# Side-chain edits in a minibinder designed against an SRPBCC family protein

The target is an SRPBCC family protein, or possibly one domain of it, and the binder has 89 residues.

Target sequence: MTKNIISKIVELENCSEENLSKAVYKSEIWEEISPVNEMKAEFRSPNVLYSEIIDRVAVLNYPIELQGELVLTDKGVESDKGHLIEFNVRNNKDVKKLEGNLRIKNLQENKVKIGVFIHTFLLESDFLNLVGKNAWELVLRTKITDLLRNLEKLCKERSISNFL

Starting binder: MKFDISSPEEFRRLLIKAIKILPPQIPKVEKEIKKKGKNDDDFDDLEDFDDVEDLMQLVKVVKEFHKNGPESEEARQVVLQLIEEVLNR

Here is the predicted structure of the unmutated complex.
Amino acid sequence: MTKNIISKIVELENCSEENLSKAVYKSEIWEEISPVNEMKAEFRSPNVLYSEIIDRVAVLNYPIELQGELVLTDKGVESDKGHLIEFNVRNNKDVKKLEGNLRIKNLQENKVKIGVFIHTFLLESDFLNLVGKNAWELVLRTKITDLLRNLEKLCKERSISNFL
Amino acid sequence: MKFDISSPEEFRRLLIKAIKILPPQIPKVEKEIKKKGKNDDDFDDLEDFDDVEDLMQLVKVVKEFHKNGPESEEARQVVLQLIEEVLNR
């Protein structure tokens, strides 16, 4: 079994597992919740999200171009564990591997628990020479946290169903 | 908070200070997370540990830089930003 290196969990109000698992396949959701300065996203096939992101790590002044594809693999609902959607990044010049999964489970009517789990994170060696993997992993942790907080805010202020 | 990061000695002193203000229960929770987080199926058991895991990762980063020293001002700036981001949550 693969051990997760990052696990981020949030509870969302005004949201259901059915709607959220559908919303993950809407590019507008990713553009809305992205924690970066500008993101353009487009599904080029039913399960492959192309995105173009320019994000600067403010302390480093390095442009990090996260241009690539996020591949989603819907594994369906597992009885008492919720909906499993696996993901991996490909065709990104800066990231060798980024692999993990989402878990989405109803807690009660209009309240869900979503988890983002990363089990593989590998960068090209030029980034590793600056601060090492542990620091870049922490950067990734903070970005996932911001993404989930933006999703939480979206659910509170609007409805995920408006995107469906 | 502003730091003079041009001095390796000042930076190391700030790293030690940052370690001291971290919650004292981090080692205890780390042991519990290692016991529980063995696979992807632990979703129901992982409700309140995400901020603690970030603190654990920050400690790892800080200890690594304390041992080896900062290699460059750029690396020190990344670590300081991470300390601020994690601790200001």

The target site combines a strand surface bearing I9, F117 and the basic K8, R103, K105 and K113, a helical stretch within L130–D146, and a loop at V57–L60. All structures and outcomes here come from computation, not from experiment. Each variant is compared with the parent sequence, the best design up to that point. Edits always refer to the binder.

1. D40→E, F43→V and L46→A leave the calculation indifferent, and the parent sequence stays. V43 loses target I9, I114 and G115 but keeps R103, K105, K113 and F117, while A46 still meets I9 and F117. E40 retains a hydrogen bond to target N4, now through its backbone. Enough contact apparently survives with the smaller side chains.

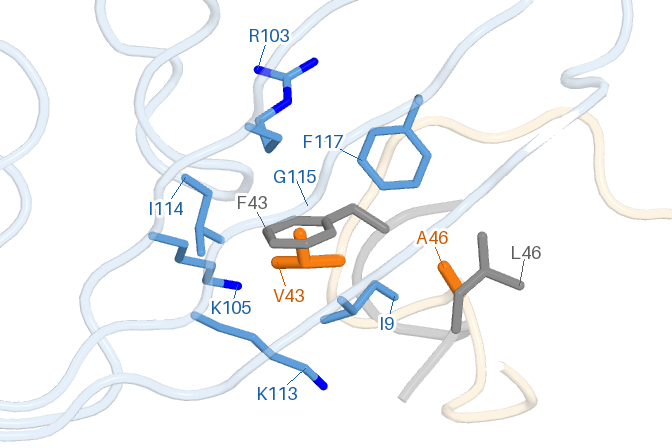
F43→V and L46→A near target I9, K113 and F117, with old side chains gray, new ones orange and target residues blue. Dashes in these pictures mark polar contacts in a single prediction; the text follows the consensus of the predictions, so the two can differ.

2. F43→W, V78→F and E85→K are favored by the calculation and enter the parent sequence. W43 covers much the same strand surface, losing target F117 but donating a hydrogen bond to the K81 backbone. In helix 4, F78 gives up target V59 and reaches W136 and V139. K85 forms a salt bridge with target D146, which glutamate could not. Any of the three could contribute.

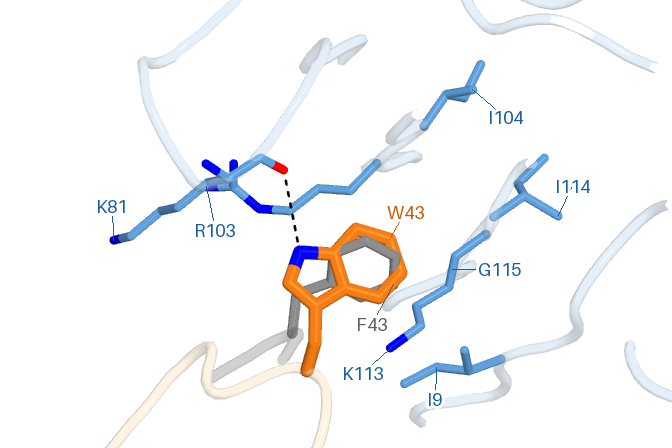
F43→W with target I9, K81, R103 and K113.

3. With A75→D and Q81→A, the calculation shows no preference, and neither edit is kept. Position 75 leaves target L130, and A81 cannot make the glutamine's hydrogen bond to the target V59 backbone. These helix 4 contacts seem dispensable here.

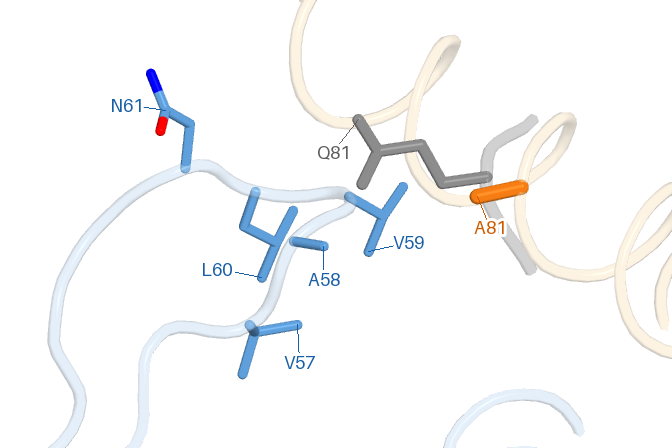
Q81→A beside target V57–N61.

4. D50→L, Q57→N and L82→I are strongly disfavored and are discarded. No reliable binding arrangement is predicted, so only the old contacts are informative. D50 pairs with target K8, Q57 hydrogen-bonds to the N134 backbone, and L82 rests on A135, L138 and V139. Lost charge, shorter reach or altered branching could each be responsible.

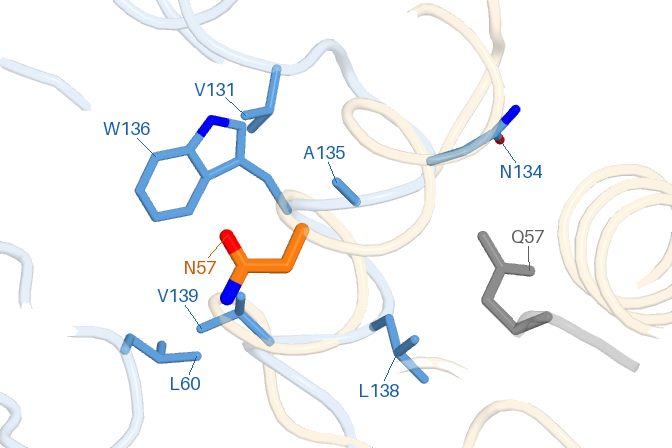
Q57→N laid onto the earlier pose, near target N134, A135 and L138.

5. D44→Y and L46→V make no appreciable difference, so the parent sequence stands. Y44 forfeits a salt bridge with target K113, while V46 sits more closely than leucine against S7 and I9. The two effects may offset each other.

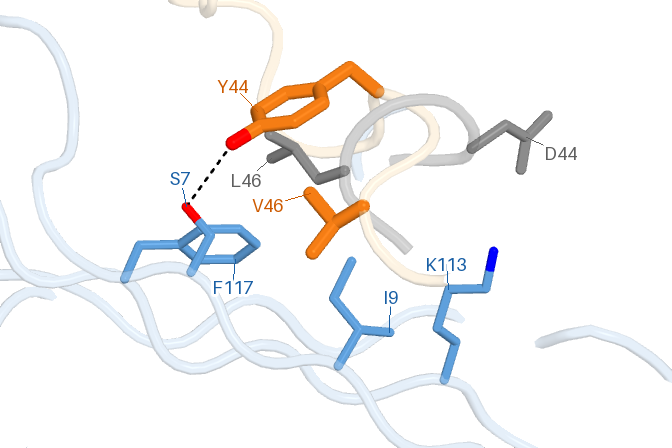
L46→V and D44→Y with target S7, I9, K113 and F117.

6. The calculation favors D51→R with R89→Q, and both are carried forward. Position 51 has no lasting target contact in either form, and Q89 removes a positive charge that grazes target R149. The binder shifts, with D41 gaining salt bridges to target K105 and K113 as E47 loses its bridge to K113. Any benefit appears indirect.

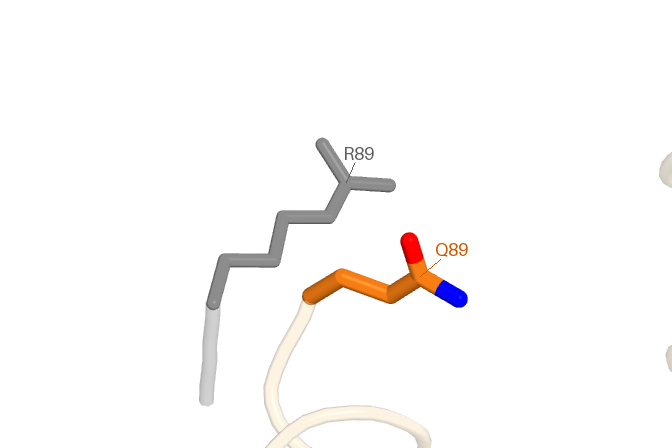
R89→Q, with the old binder laid onto the new pose and no target residue close enough to draw.

7. D44→E, Q57→D and E74→A are disfavored and dropped. D57 gains a salt bridge with target R141 but loses the glutamine's hydrogen bonds to N134 and its contact with E137 and L138. E44 switches from target K113 to K105, and A74 gives up only a marginal contact. As the binder moves, D41 loses both earlier bridges. The new charge pairs seem insufficient compensation.

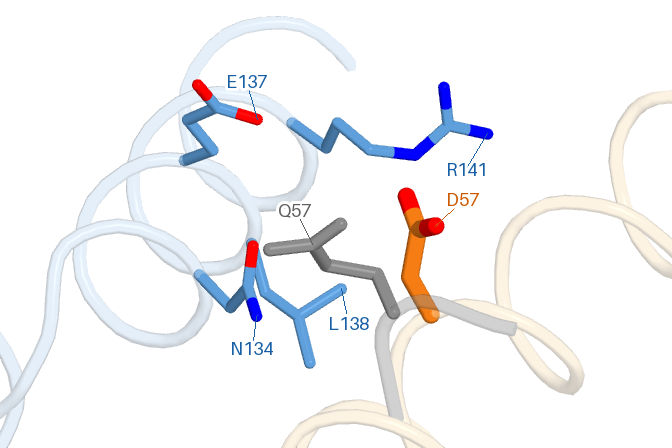
Q57→D with target N134, E137, L138 and R141.

8. D50→E, Q57→T and L58→A are disfavored by the calculation, leaving the parent sequence in place. E50 keeps the bridge to target K8 but loses R141 and a hydrogen bond to the S7 backbone. T57 contacts only target R141, and A58 withdraws from L138. Again, a shorter residue at 57 fails to reach target N134, which may explain part of the loss.

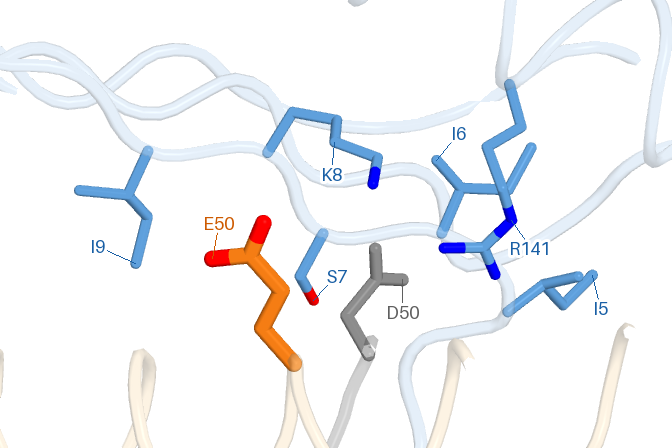
D50→E with target I6, S7, K8 and R141.

9. The combination W43→Q, E53→Y and V61→Y is heavily disfavored and is not retained. The binder docks differently, and Q43 holds none of the tryptophan's strand contacts. Y53 leans on target R141, while Y61 keeps A135 but loses N134 and L138. A polar residue at 43 or excess bulk at 61 could unsettle the fit.

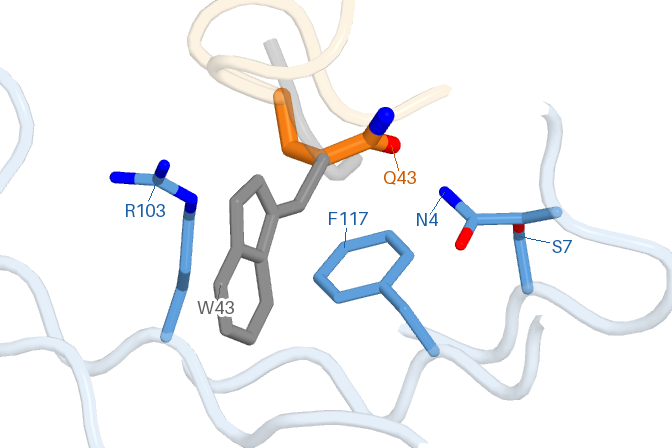
W43→Q near target N4, S7, R103 and F117, with the old binder laid onto the new pose.

10. D41→L, E53→L and F65→M are favored, and this variant becomes the parent sequence. The edited residues' contacts do not explain why: L41 loses its bridges to target K105 and K113, L53 only brushes R141, and M65 leaves L60. A shift of the binder brings N39 onto target K3 and L46 onto S7 and I9, which may help.

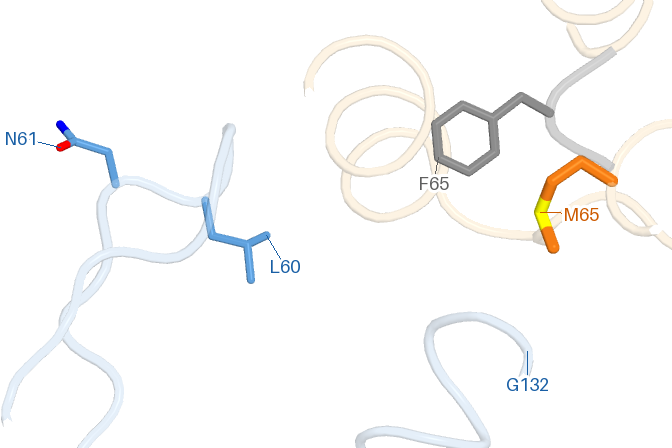
F65→M near target L60, N61 and G132.

11. W43→K, D54→E and K60→Y are sharply disfavored and set aside, with no dependable complex modelled. K43 would put a positive charge among target R103, K105 and K113. E54 lengthens an acid that already bridges target K8 and R141, and Y60 replaces a contact with N134. Charge repulsion is a plausible cause, though not an isolated one.

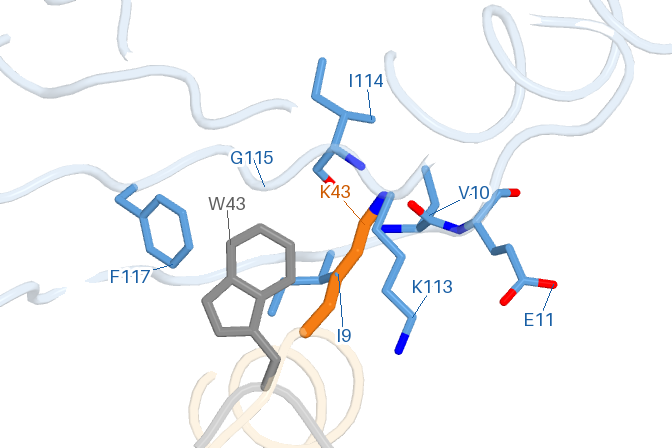
W43→K laid onto the earlier pose, near target I9, K113 and F117.

12. For N39→Y, L58→Q and E74→F, the calculation strongly disfavors the variant, and the parent sequence stays. F74 gains broad nonpolar contact, including target I64, V131 and W136. However, Y39 leaves target K3, polar Q58 lies against L138, and the displaced binder loses the bridge from E47 to target K113. Extra contact in one place need not improve the whole interface.

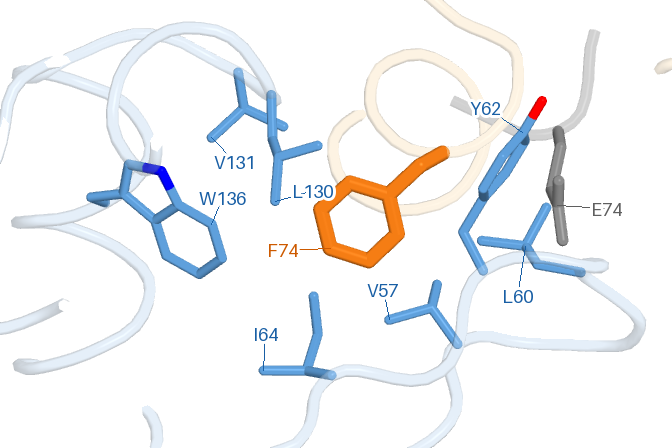
F74 from E74→F with target L60, I64, V131 and W136, the old binder laid onto the new pose.

13. K38→A, L53→A and Q81→E are strongly disfavored and go no further. Loop residue A38 moves onto target R103, F117 and H119, while W43 loses F117. The A53 backbone bonds to target R141, and E81 loses the hydrogen bond to V59. Because alanine at 81 is tolerated in variant 3, that bond alone is an unlikely explanation; the repositioned loop may matter more.

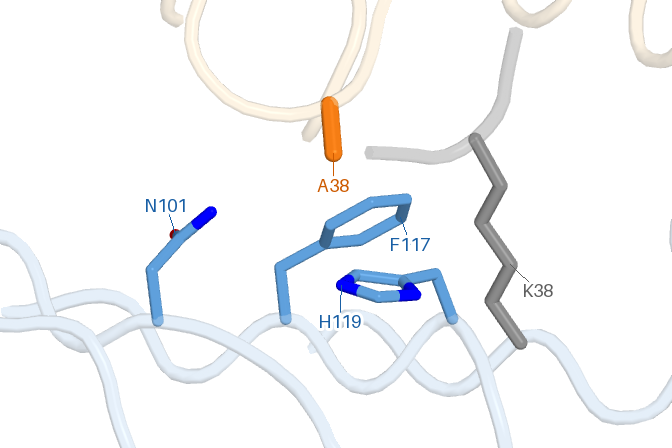
K38→A with target N101, F117 and H119, the old binder laid onto the new pose.

14. The calculation heavily disfavors W43→M, E47→D and D54→G, and none is adopted. The model finds no convincing placement. The edits remove the ring on the strands, shorten the partner of target K113, and delete the acid bridging K8 and R141. Glycine may also weaken helix 3. Since valine at 43 is tolerated in variant 1, the missing ring need not be the cause.

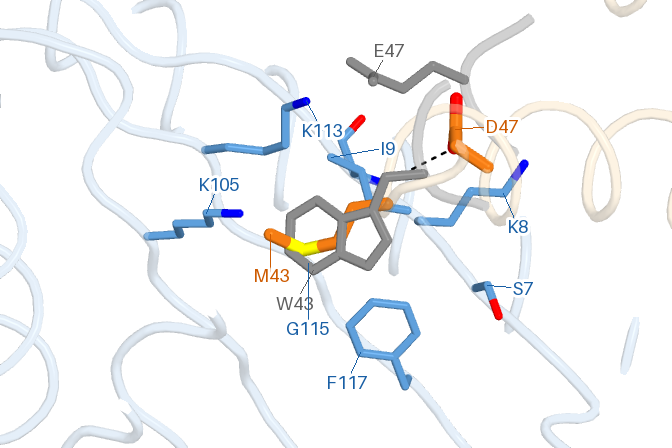
W43→M and E47→D near target I9, K105, K113 and F117.

15. L46→T, E47→P and Q89→R are disfavored by a wide margin and are left behind. T46 loses target S7 and I9, and P47 loses I9 and the K113 bridge. Proline lacks a backbone NH and probably disturbs helix 3. R89 touches target T145 but brings a like charge near R149.

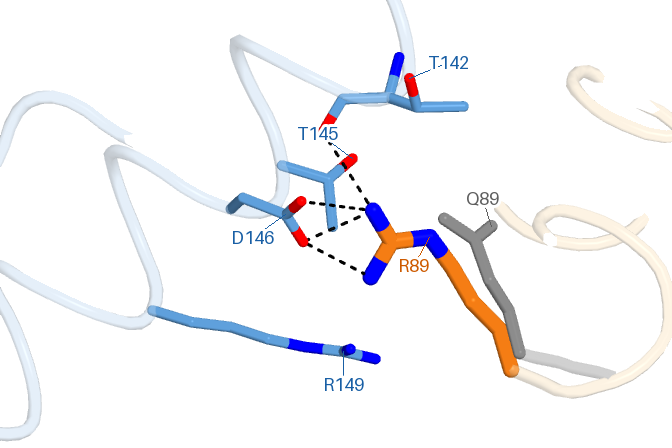
Q89→R with target T142, T145, D146 and R149.

16. E47→L, L58→W and K85→E leave the parent sequence unchanged, being strongly disfavored. L47 still touches target I9 and K113 but cannot form a salt bridge, and E85 loses T142 and the D146 bridge. W58 gains no partner beyond target L138, while Q57 loses a hydrogen bond to N134. The two lost charge pairs are a likely cost.

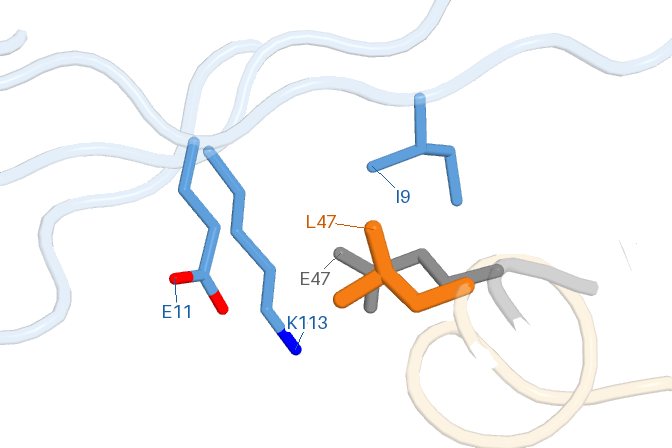
E47→L with target I9, E11 and K113.

17. L58→Y, L82→E and V86→N are also greatly disfavored and are not kept. Y58 stays on target L138. E82 and N86 each hydrogen-bond to target T142, but position 82 loses A135 and V139, and position 86 loses L138. Polar groups probably suit this nonpolar helix face poorly.

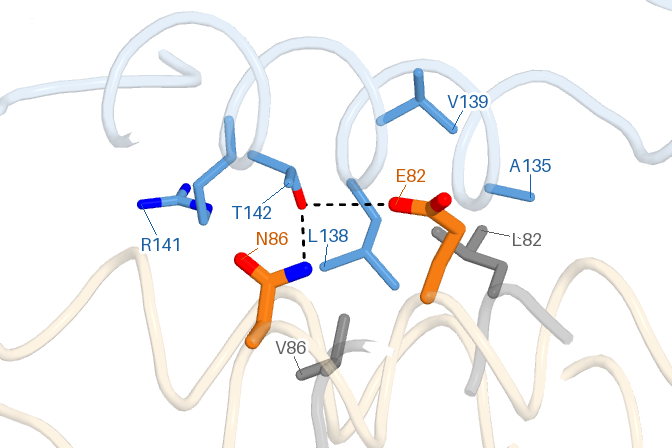
L82→E and V86→N with target A135, L138, V139 and T142.

18. D42→P and L53→A are disfavored, and the parent sequence is retained. Position 42 stays clear of the target and position 53 still only skims R141, so direct contacts offer no explanation. Elsewhere, L46 loses target S7 and I9, and D50 loses its K8 bridge, suggesting an indirect effect on helix 3.

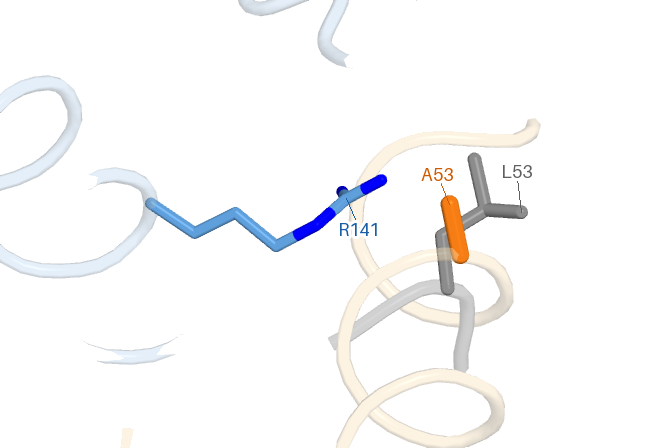
L53→A beside target R141.

Variant 10 is the best design overall. It carries D41→L, F43→W, D51→R, E53→L, F65→M, V78→F, E85→K and R89→Q. The calculation strongly favors it over the starting binder and predicts its interface with confidence.

Final binder: MKFDISSPEEFRRLLIKAIKILPPQIPKVEKEIKKKGKNDLDWDDLEDFDRVLDLMQLVKVVKEMHKNGPESEEARQFVLQLIEKVLNQ

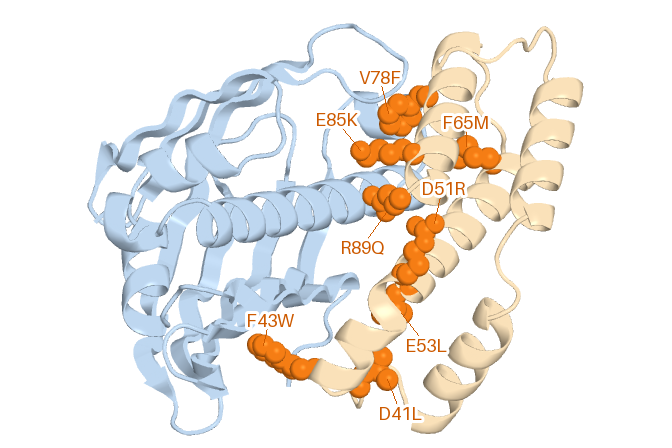
The final complex, with the target pale blue, the binder pale orange and side chains that differ from the start as orange spheres.

Because every variant combines edits, preferences at single positions remain inferences. Along the target strands, the predictions favor tryptophan at binder position 43, spanning I9, F117 and the neighboring basic side chains, with a nonpolar residue of flexible size at 46. They favor binder E47, D50 and D54 opposite target K113, K8 and R141, and a glutamine at 57 long enough to reach target N134.

Around the target helix, they favor aliphatic binder residues L58, V61, L82 and V86 against L138 and its neighbors. Binder F78 adds an aromatic contact with target V131, W136 and V139, and K85 complements target D146. The predictions argue against polar or positive residues at 43, shorter ones at 57, replacing the acids at 47, 50 and 54, proline or glycine in helix 3, and polar or oversized side chains facing target L138.